# Nanobody substitutions against 3-dehydroquinate dehydratase

The target is 3-dehydroquinate dehydratase from Bacillota.

Target sequence: MKIICPFFYLNLNDALEELKAMNESACDLIEIRLDRAKAYKIEDLIQLVAHAKKKCILTLRSKQDGGEADMDHAVYEKKIIELFQVPDVIVDLELLHLQHFQDTRFKQYLDRCIISYHNFNKTPDNLNEIWKQMDIYQPYIEKVACMPQSKEDVLTLLLSCYEHKTISKKCAISMSDMGMISRIIGEMFDSEYTFCSLTTSSAPGQLPLEKMVEYLNILD

Starting nanobody, numbered sequentially: QWQLVESGGGLVQAGGSLRLSCTASGFTVSTNFMGWYRQTAGNEREWVAAIFPSGSTYYADSVKGRFTISRDNAKNTVYLQMNSLKPEDTAVYYCAARVTDRRDPATIDIYWGQGTPVTVSS

Predicted complex (target, then binder):
Amino acid sequence: MKIICPFFYLNLNDALEELKAMNESACDLIEIRLDRAKAYKIEDLIQLVAHAKKKCILTLRSKQDGGEADMDHAVYEKKIIELFQVPDVIVDLELLHLQHFQDTRFKQYLDRCIISYHNFNKTPDNLNEIWKQMDIYQPYIEKVACMPQSKEDVLTLLLSCYEHKTISKKCAISMSDMGMISRIIGEMFDSEYTFCSLTTSSAPGQLPLEKMVEYLNILD
Amino acid sequence: QWQLVESGGGLVQAGGSLRLSCTASGFTVSTNFMGWYRQTAGNEREWVAAIFPSGSTYYADSVKGRFTISRDNAKNTVYLQMNSLKPEDTAVYYCAARVTDRRDPATIDIYWGQGTPVTVSS
Repeated sequence: MKIICPFFYLNLNDALEELKAMNESACDLIEIRLDRAKAYKIEDLIQLVAHAKKKCILTLRSKQDGGEADMDHAVYEKKIIELFQVPDVIVDLELLHLQHFQDTRFKQYLDRCIISYHNFNKTPDNLNEIWKQMDIYQPYIEKVACMPQSKEDVLTLLLSCYEHKTISKKCAISMSDMGMISRIIGEMFDSEYTFCSLTTSSAPGQLPLEKMVEYLNILD
Repeated sequence: QWQLVESGGGLVQAGGSLRLSCTASGFTVSTNFMGWYRQTAGNEREWVAAIFPSGSTYYADSVKGRFTISRDNAKNTVYLQMNSLKPEDTAVYYCAARVTDRRDPATIDIYWGQGTPVTVSS
């Protein structure tokens, strides 16, 4: 199980301070959320990443996928293509936008991409089809995060991950307090990544990093 | 065994120049991120310059226009040319490599040299 900790990029100076805390923490990967920033420069992101002691993920989370950036498909595509100019990072690609890409340049970077799906309202009954849609691209990581409305939804999400056979790495998260167990035991279901908070929570049901480390040590 | 060895540090007067060298063994400088960092007593290491596999170079604002990072692939060596040196440039300078396994891009290994001290006198 690898632990990802997010922080929200606002400007380079504040981001460098967040990065110092992330570098010294027990997290395995650092997610840099770009959807709260009014603007960012690729040169500044390169400078930020040069200070990282861990692999970084660049995530521009759209409003439709539970983030704060309101973008149409064309604007999303343009911004994502620009993010690939940052070397040595993983880039999050949202499935809902990806099917509308007119530019195929992203395909050369798929071995360093997460393809992600988020449903902050429910756990849909077509999870197997969602996994298959992501698997068409064969990214490095396939990620599904859904809001449970019952304990059965938590089990359905985890089982959908286990049943989905792929060469890609997988991340399956059932959100909120009800789904919190999925963030801890996901490796049993072939979910190899989990998200924790160090300074800021990025989704409902994220555990503090110190607690996640404690629980994973018990299970090991 | 992956190793980085720095050389070229020393004492220099303000306005002077030094050239630092970093020779790698066990891996190739041209296919990895290579960077220079510096550290003053009681502070964390700060990034100074980087060269990427593409050949693209980047610099911290405090050194832009004065420092140049380059590499010699045949010698498996990275250089930091430091011109117009200031007393504020006094630090131990470290070479670093960031190595990613292409089969596991979520993993990064960072290799550091031993450091080479630079003193800029006023």

All structures and binding effects described here are computed, not measured.

## R98M + P105W + A106V

The calculation strongly disfavors the CDR3 mutant R98M + P105W + A106V. In the starting nanobody, R98 hydrogen-bonds to the backbone of target V49, P105 rests on target Y140, and A106 sits against target L29, Y140 and Y193. The mutant cannot be placed reliably. Losing the arginine's hydrogen bond and crowding the surface around Y140 are both plausible causes.

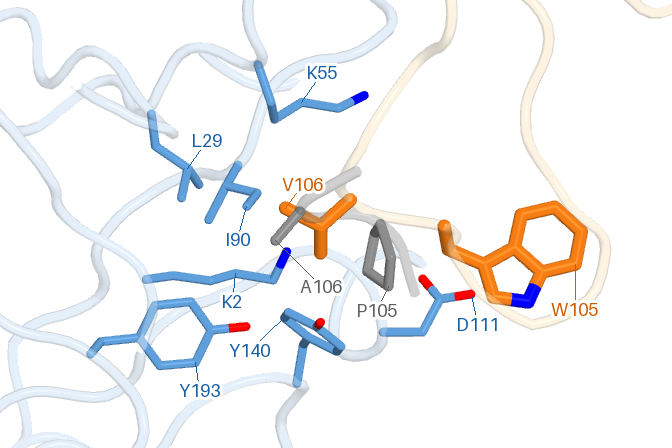
Binder A106V and P105W, overlaid on the starting pose near target L29, I90, Y140 and Y193, with old side chains gray, new ones orange and target residues blue. Dashes in these pictures mark polar contacts in a single prediction; the text counts only contacts that most of the models share.

## R98H + P105E

R98H + P105E is also strongly disfavored relative to the start, with no dependable binding geometry. Histidine may be too short to reach the backbone of target V49, while glutamate puts a charge where proline lay against target Y140. Their effects cannot be separated.

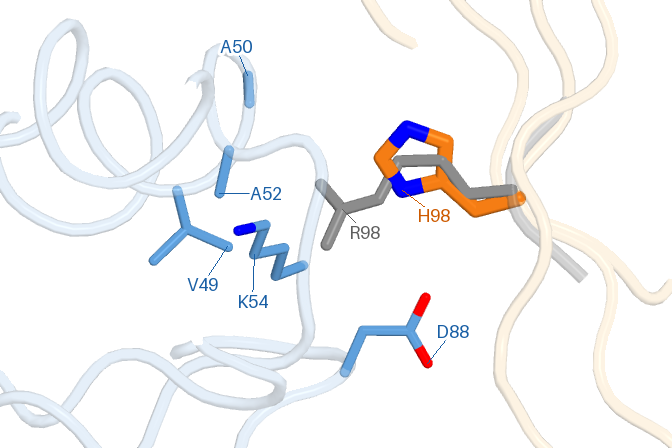
Binder R98H, overlaid on the starting pose beside target V49, A50, A52 and D88.

## T100V + A106I + I110D

Against the starting design, T100V + A106I + I110D is heavily disfavored. Valine removes the hydroxyl that bonds to target K55, isoleucine adds bulk beside target L29, Y140 and Y193, and aspartate replaces a side chain that only grazes target A52 and K53. The modelled placement is too uncertain to show which matters most.

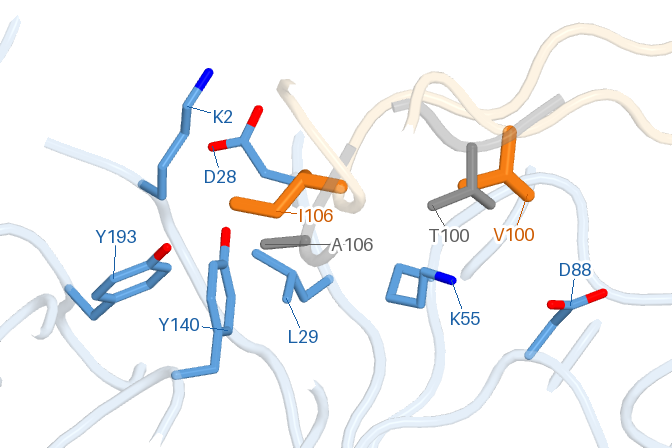
Binder A106I and T100V with target L29, K55, D88, Y140 and Y193.

## P105I + A106G + T107V

The calculation favors P105I + A106G + T107V, which becomes the current lead. Binder I105 keeps the contact with target Y140 and also reaches target R112. G106 gives up alanine's packing but hydrogen-bonds to Y140 through its backbone, perhaps because glycine lets the loop approach more closely. Binder V107 remains peripheral, just brushing target K2.

Elsewhere, binder R98 and D104 gain salt bridges to target D88 and K169, respectively, while hydrogen bonds from binder W47 to target H51 and binder T100 to target K55 disappear. No single substitution can take the credit.

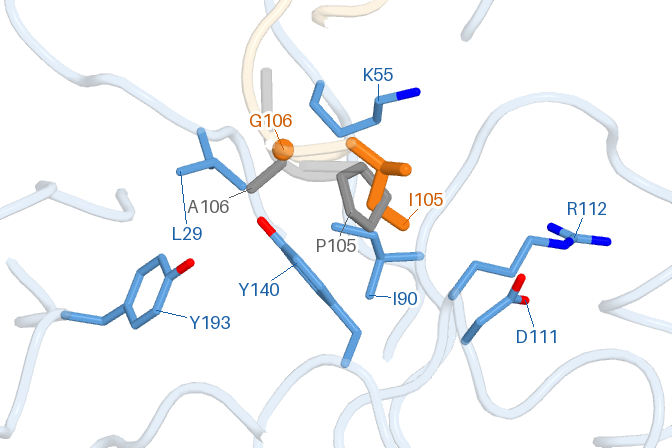
Binder A106G and P105I with target L29, R112, Y140 and Y193.

## D104L

D104L alone is strongly disfavored against the current lead. This CDR3 aspartate hydrogen-bonds to target Y140 and pairs with target K169. Leucine can do neither, and no reliable complex emerges, suggesting that these polar contacts help anchor the loop.

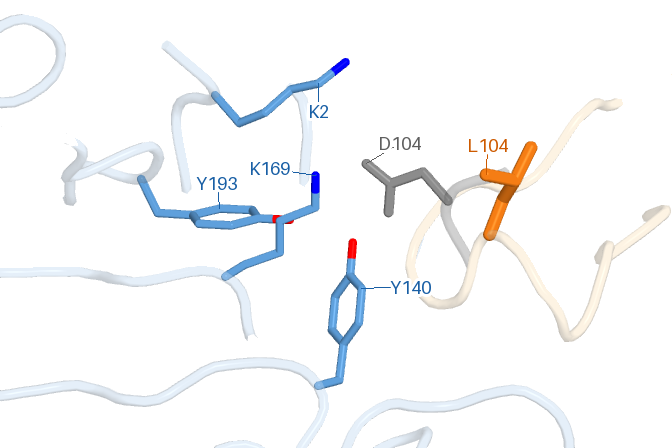
Binder D104L beside target K2, Y140, K169 and Y193.

## R98L + G106Y

R98L + G106Y is disfavored by a wide margin, and its position on the target is uncertain. Leucine cannot reproduce the arginine's hydrogen bonds to the backbone of target V49 and A52, or its salt bridge to target D88. Tyrosine brings a large ring to the point where the binder's backbone meets target Y140. Either change could be responsible.

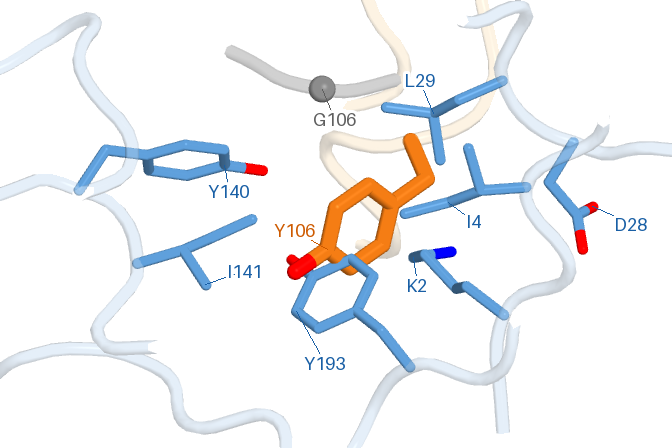
Binder G106Y, overlaid on the lead's pose near target L29, Y140, I141 and Y193.

## G106L

The calculation strongly disfavors G106L as well. Here binder R98 is intact, so replacing the glycine is enough to lose a credible pose. A bulky side chain probably cannot fit while the backbone holds its hydrogen bond to target Y140, consistent with the earlier mutants carrying valine, isoleucine or tyrosine here.

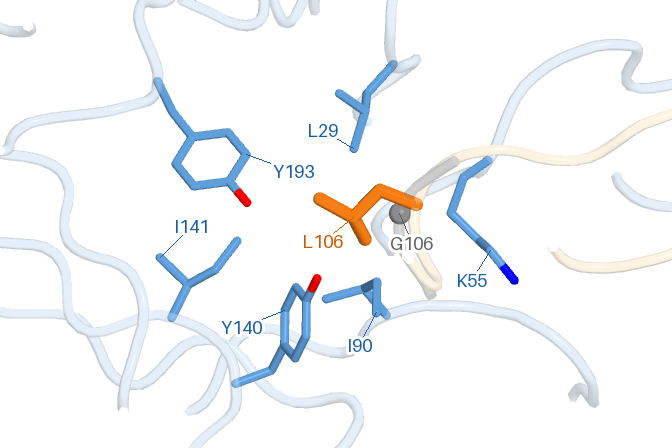
Binder G106L among target L29, I90, Y140, I141 and Y193.

## I108W

I108W is disfavored. In the current lead, this CDR3 isoleucine lies along target K53, K54 and K55, whose side chains offer hydrocarbon stems beneath their charged tips. Tryptophan keeps those neighbors and adds target A52, so the contacts alone do not explain the setback.

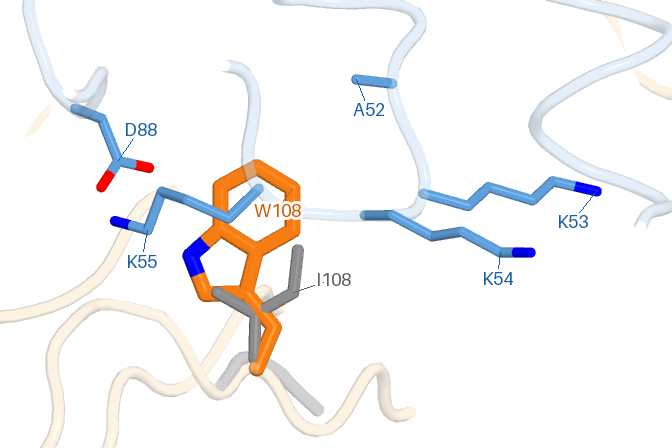
Binder I108W against target A52, K53, K54 and K55.

## I108L

I108L is strongly favored by the calculation and joins the current lead. Leucine stays against target K54 and K55 but leaves K53. Farther away, the backbone of binder W47 regains its hydrogen bond to target H51, binder Y58 reaches target E43, and binder R98 bonds to the backbone of target A50. The salt bridges of binder R98 and D104 are lost.

Leucine and isoleucine are the same size, so the gain likely comes from shape: moving the branch away from the backbone may let the wider interface settle better.

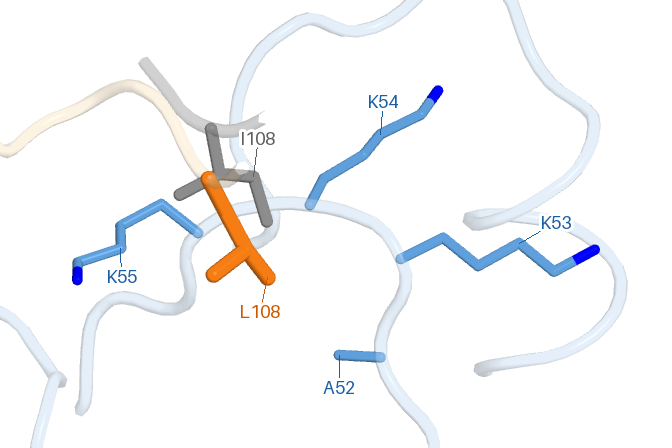
Binder I108L alongside target A52, K53, K54 and K55.

## I110V

The calculation disfavors I110V. Both side chains touch target K53, but with valine, binder Y58 loses target E43 and binder R98 loses its hydrogen bond and packing with target A50. Trimming this CDR3 residue appears to shift contacts beyond its own neighborhood.

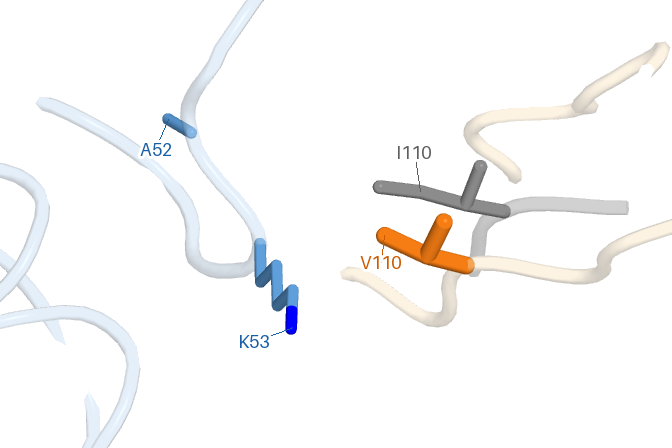
Binder I110V next to target A52 and K53.

## Y58L + L108M

Compared with the current lead, Y58L + L108M is strongly disfavored. In CDR2, L58 retains target I46 but trades target E43 for Q47. Binder M108 keeps target K54 and K55 and adds K53, while binder R98 again loses its hold on target A50. The cost could come from removing the aromatic ring, from methionine's flexibility, or from both.

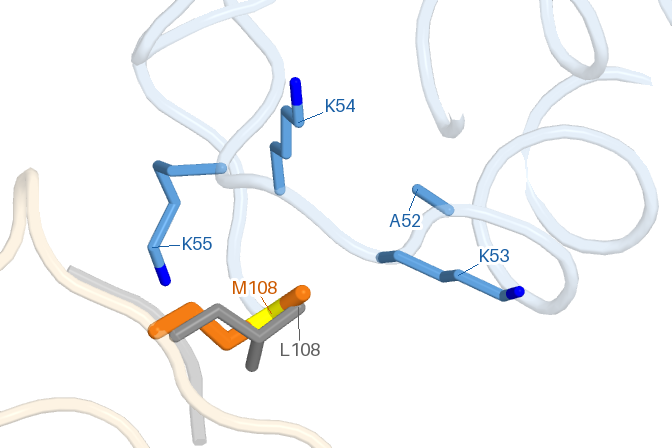
Binder L108M with target A52, K53, K54 and K55.

## F52Y + D104G

F52Y + D104G is heavily disfavored, and the nanobody adopts a different pose. Its CDR2 residue F52 normally covers target I46 and P87; tyrosine instead meets target L110, D111 and Q138, hydrogen-bonding to the Q138 backbone. Binder G104 loses the aspartate's bond to target Y140 and finds no lasting partner. A hydroxyl on a nonpolar patch or a missing CDR3 anchor might each drive the move.

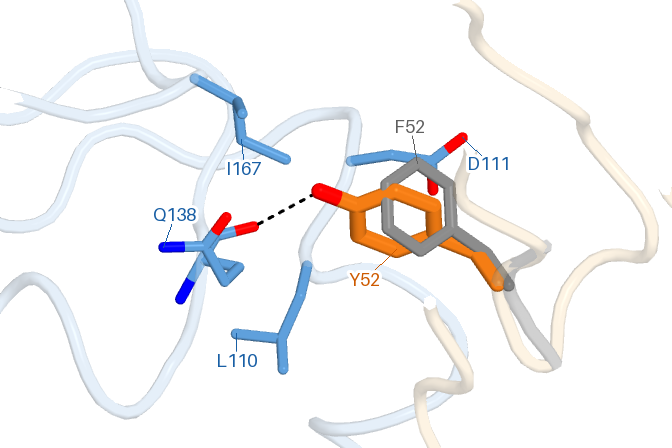
Binder F52Y near target L110, D111, Q138 and I167, with the old binder overlaid on the new pose.

## F33W + I110V

F33W + I110V is favored by the calculation, and both substitutions enter the current lead. In CDR1, F33 touches only target A50, whereas tryptophan spreads across target I46, V49, A50, P87 and D88. Binder V110 makes no persistent contact.

Binder R98 gives up target A50 but recovers its salt bridge to target D88, which binder T100 now touches too. The backbone of binder I105 gains a hydrogen bond to target K55. Since I110V alone is disfavored in the same background, the gain points to W33, probably through its broader cover of a largely nonpolar patch.

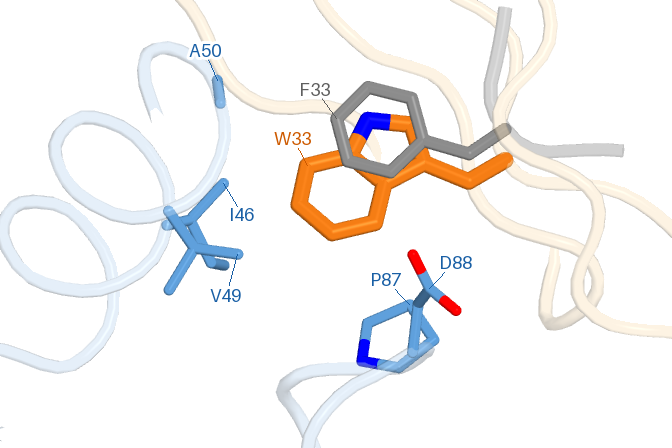
Binder F33W with target I46, V49, A50, P87 and D88.

## F52I + I105T

The calculation strongly disfavors F52I + I105T. Binder I52 keeps target P87 but no longer reaches I46. Binder T105 retains its contacts with target K55, R112 and Y140 and adds a hydrogen bond to the backbone of target D111, yet loses packing against target D88 and I90. The new bond apparently cannot offset reduced packing, though neither substitution is tested alone.

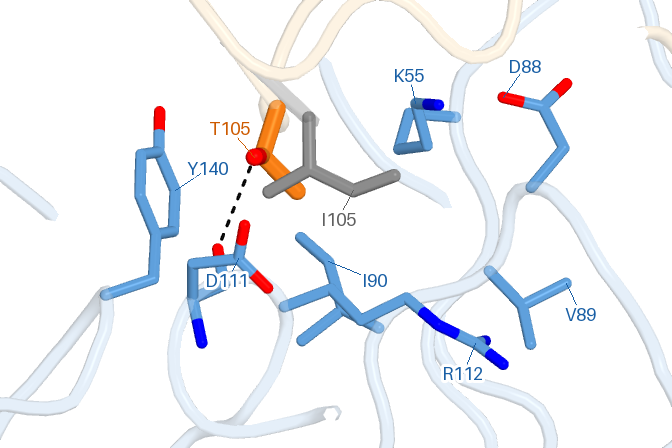
Binder I105T among target K55, D88, I90, D111, R112 and Y140.

## Y58W + L108Q

Y58W + L108Q is disfavored, leaving the current lead in place. Tryptophan touches target E43 and I46 just as tyrosine does, while glutamine moves from leucine's partners, target K53 and K54, to K55. Binder D104 gains a salt bridge to target K2, but binder W33, T100 and I105 all lose packing with target D88. That loosening may explain the result, but it cannot be assigned to either substitution.

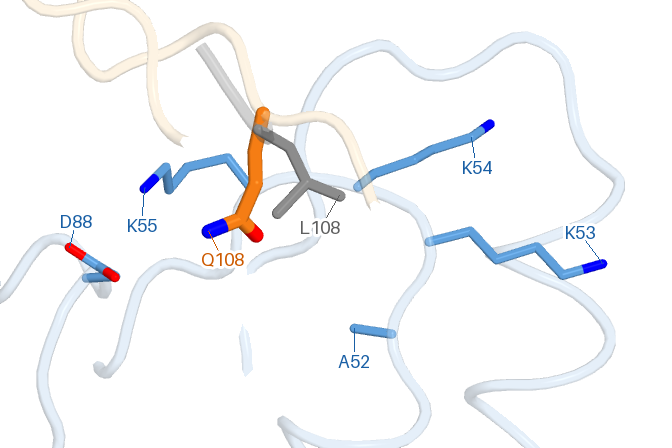
Binder L108Q near target K53, K54, K55 and D88.

## F33W + P105I + A106G + T107V + I108L + I110V

The best design overall carries these six substitutions. The calculation strongly favors it over the start and models its interface with confidence.

Final sequence: QWQLVESGGGLVQAGGSLRLSCTASGFTVSTNWMGWYRQTAGNEREWVAAIFPSGSTYYADSVKGRFTISRDNAKNTVYLQMNSLKPEDTAVYYCAARVTDRRDIGVLDVYWGQGTPVTVSS

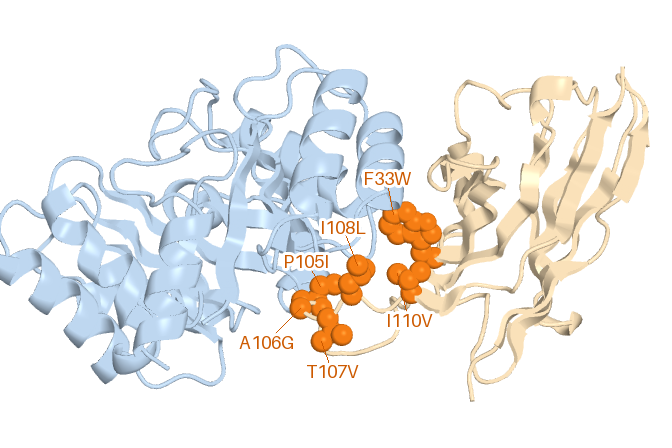
The final complex, with the target pale blue, the binder pale orange and side chains that differ from the start as orange spheres.

The predictions favor aromatic cover of the target surface around I46, A50 and P87, supplied by binder W33, F52 and Y58. Framework Y37 and W47 also pack and hydrogen-bond at target A50 and H51, though neither is varied. In CDR3, the favored pattern is arginine at 98 for the target's V49 backbone and D88, aspartate at 104 and glycine at 106 for hydrogen bonds to target Y140, and nonpolar isoleucine at 105 beside target I90. Leucine is preferred at 108, against the target's lysine stretch.

Single substitutions argue most directly against leucine at binder 104 or 106 and tryptophan at 108. V110 is carried along with no evidence of a benefit of its own. Replacing binder R98, F52 or Y58 is disfavored in every combination tried, although their individual contributions to predicted binding remain unresolved.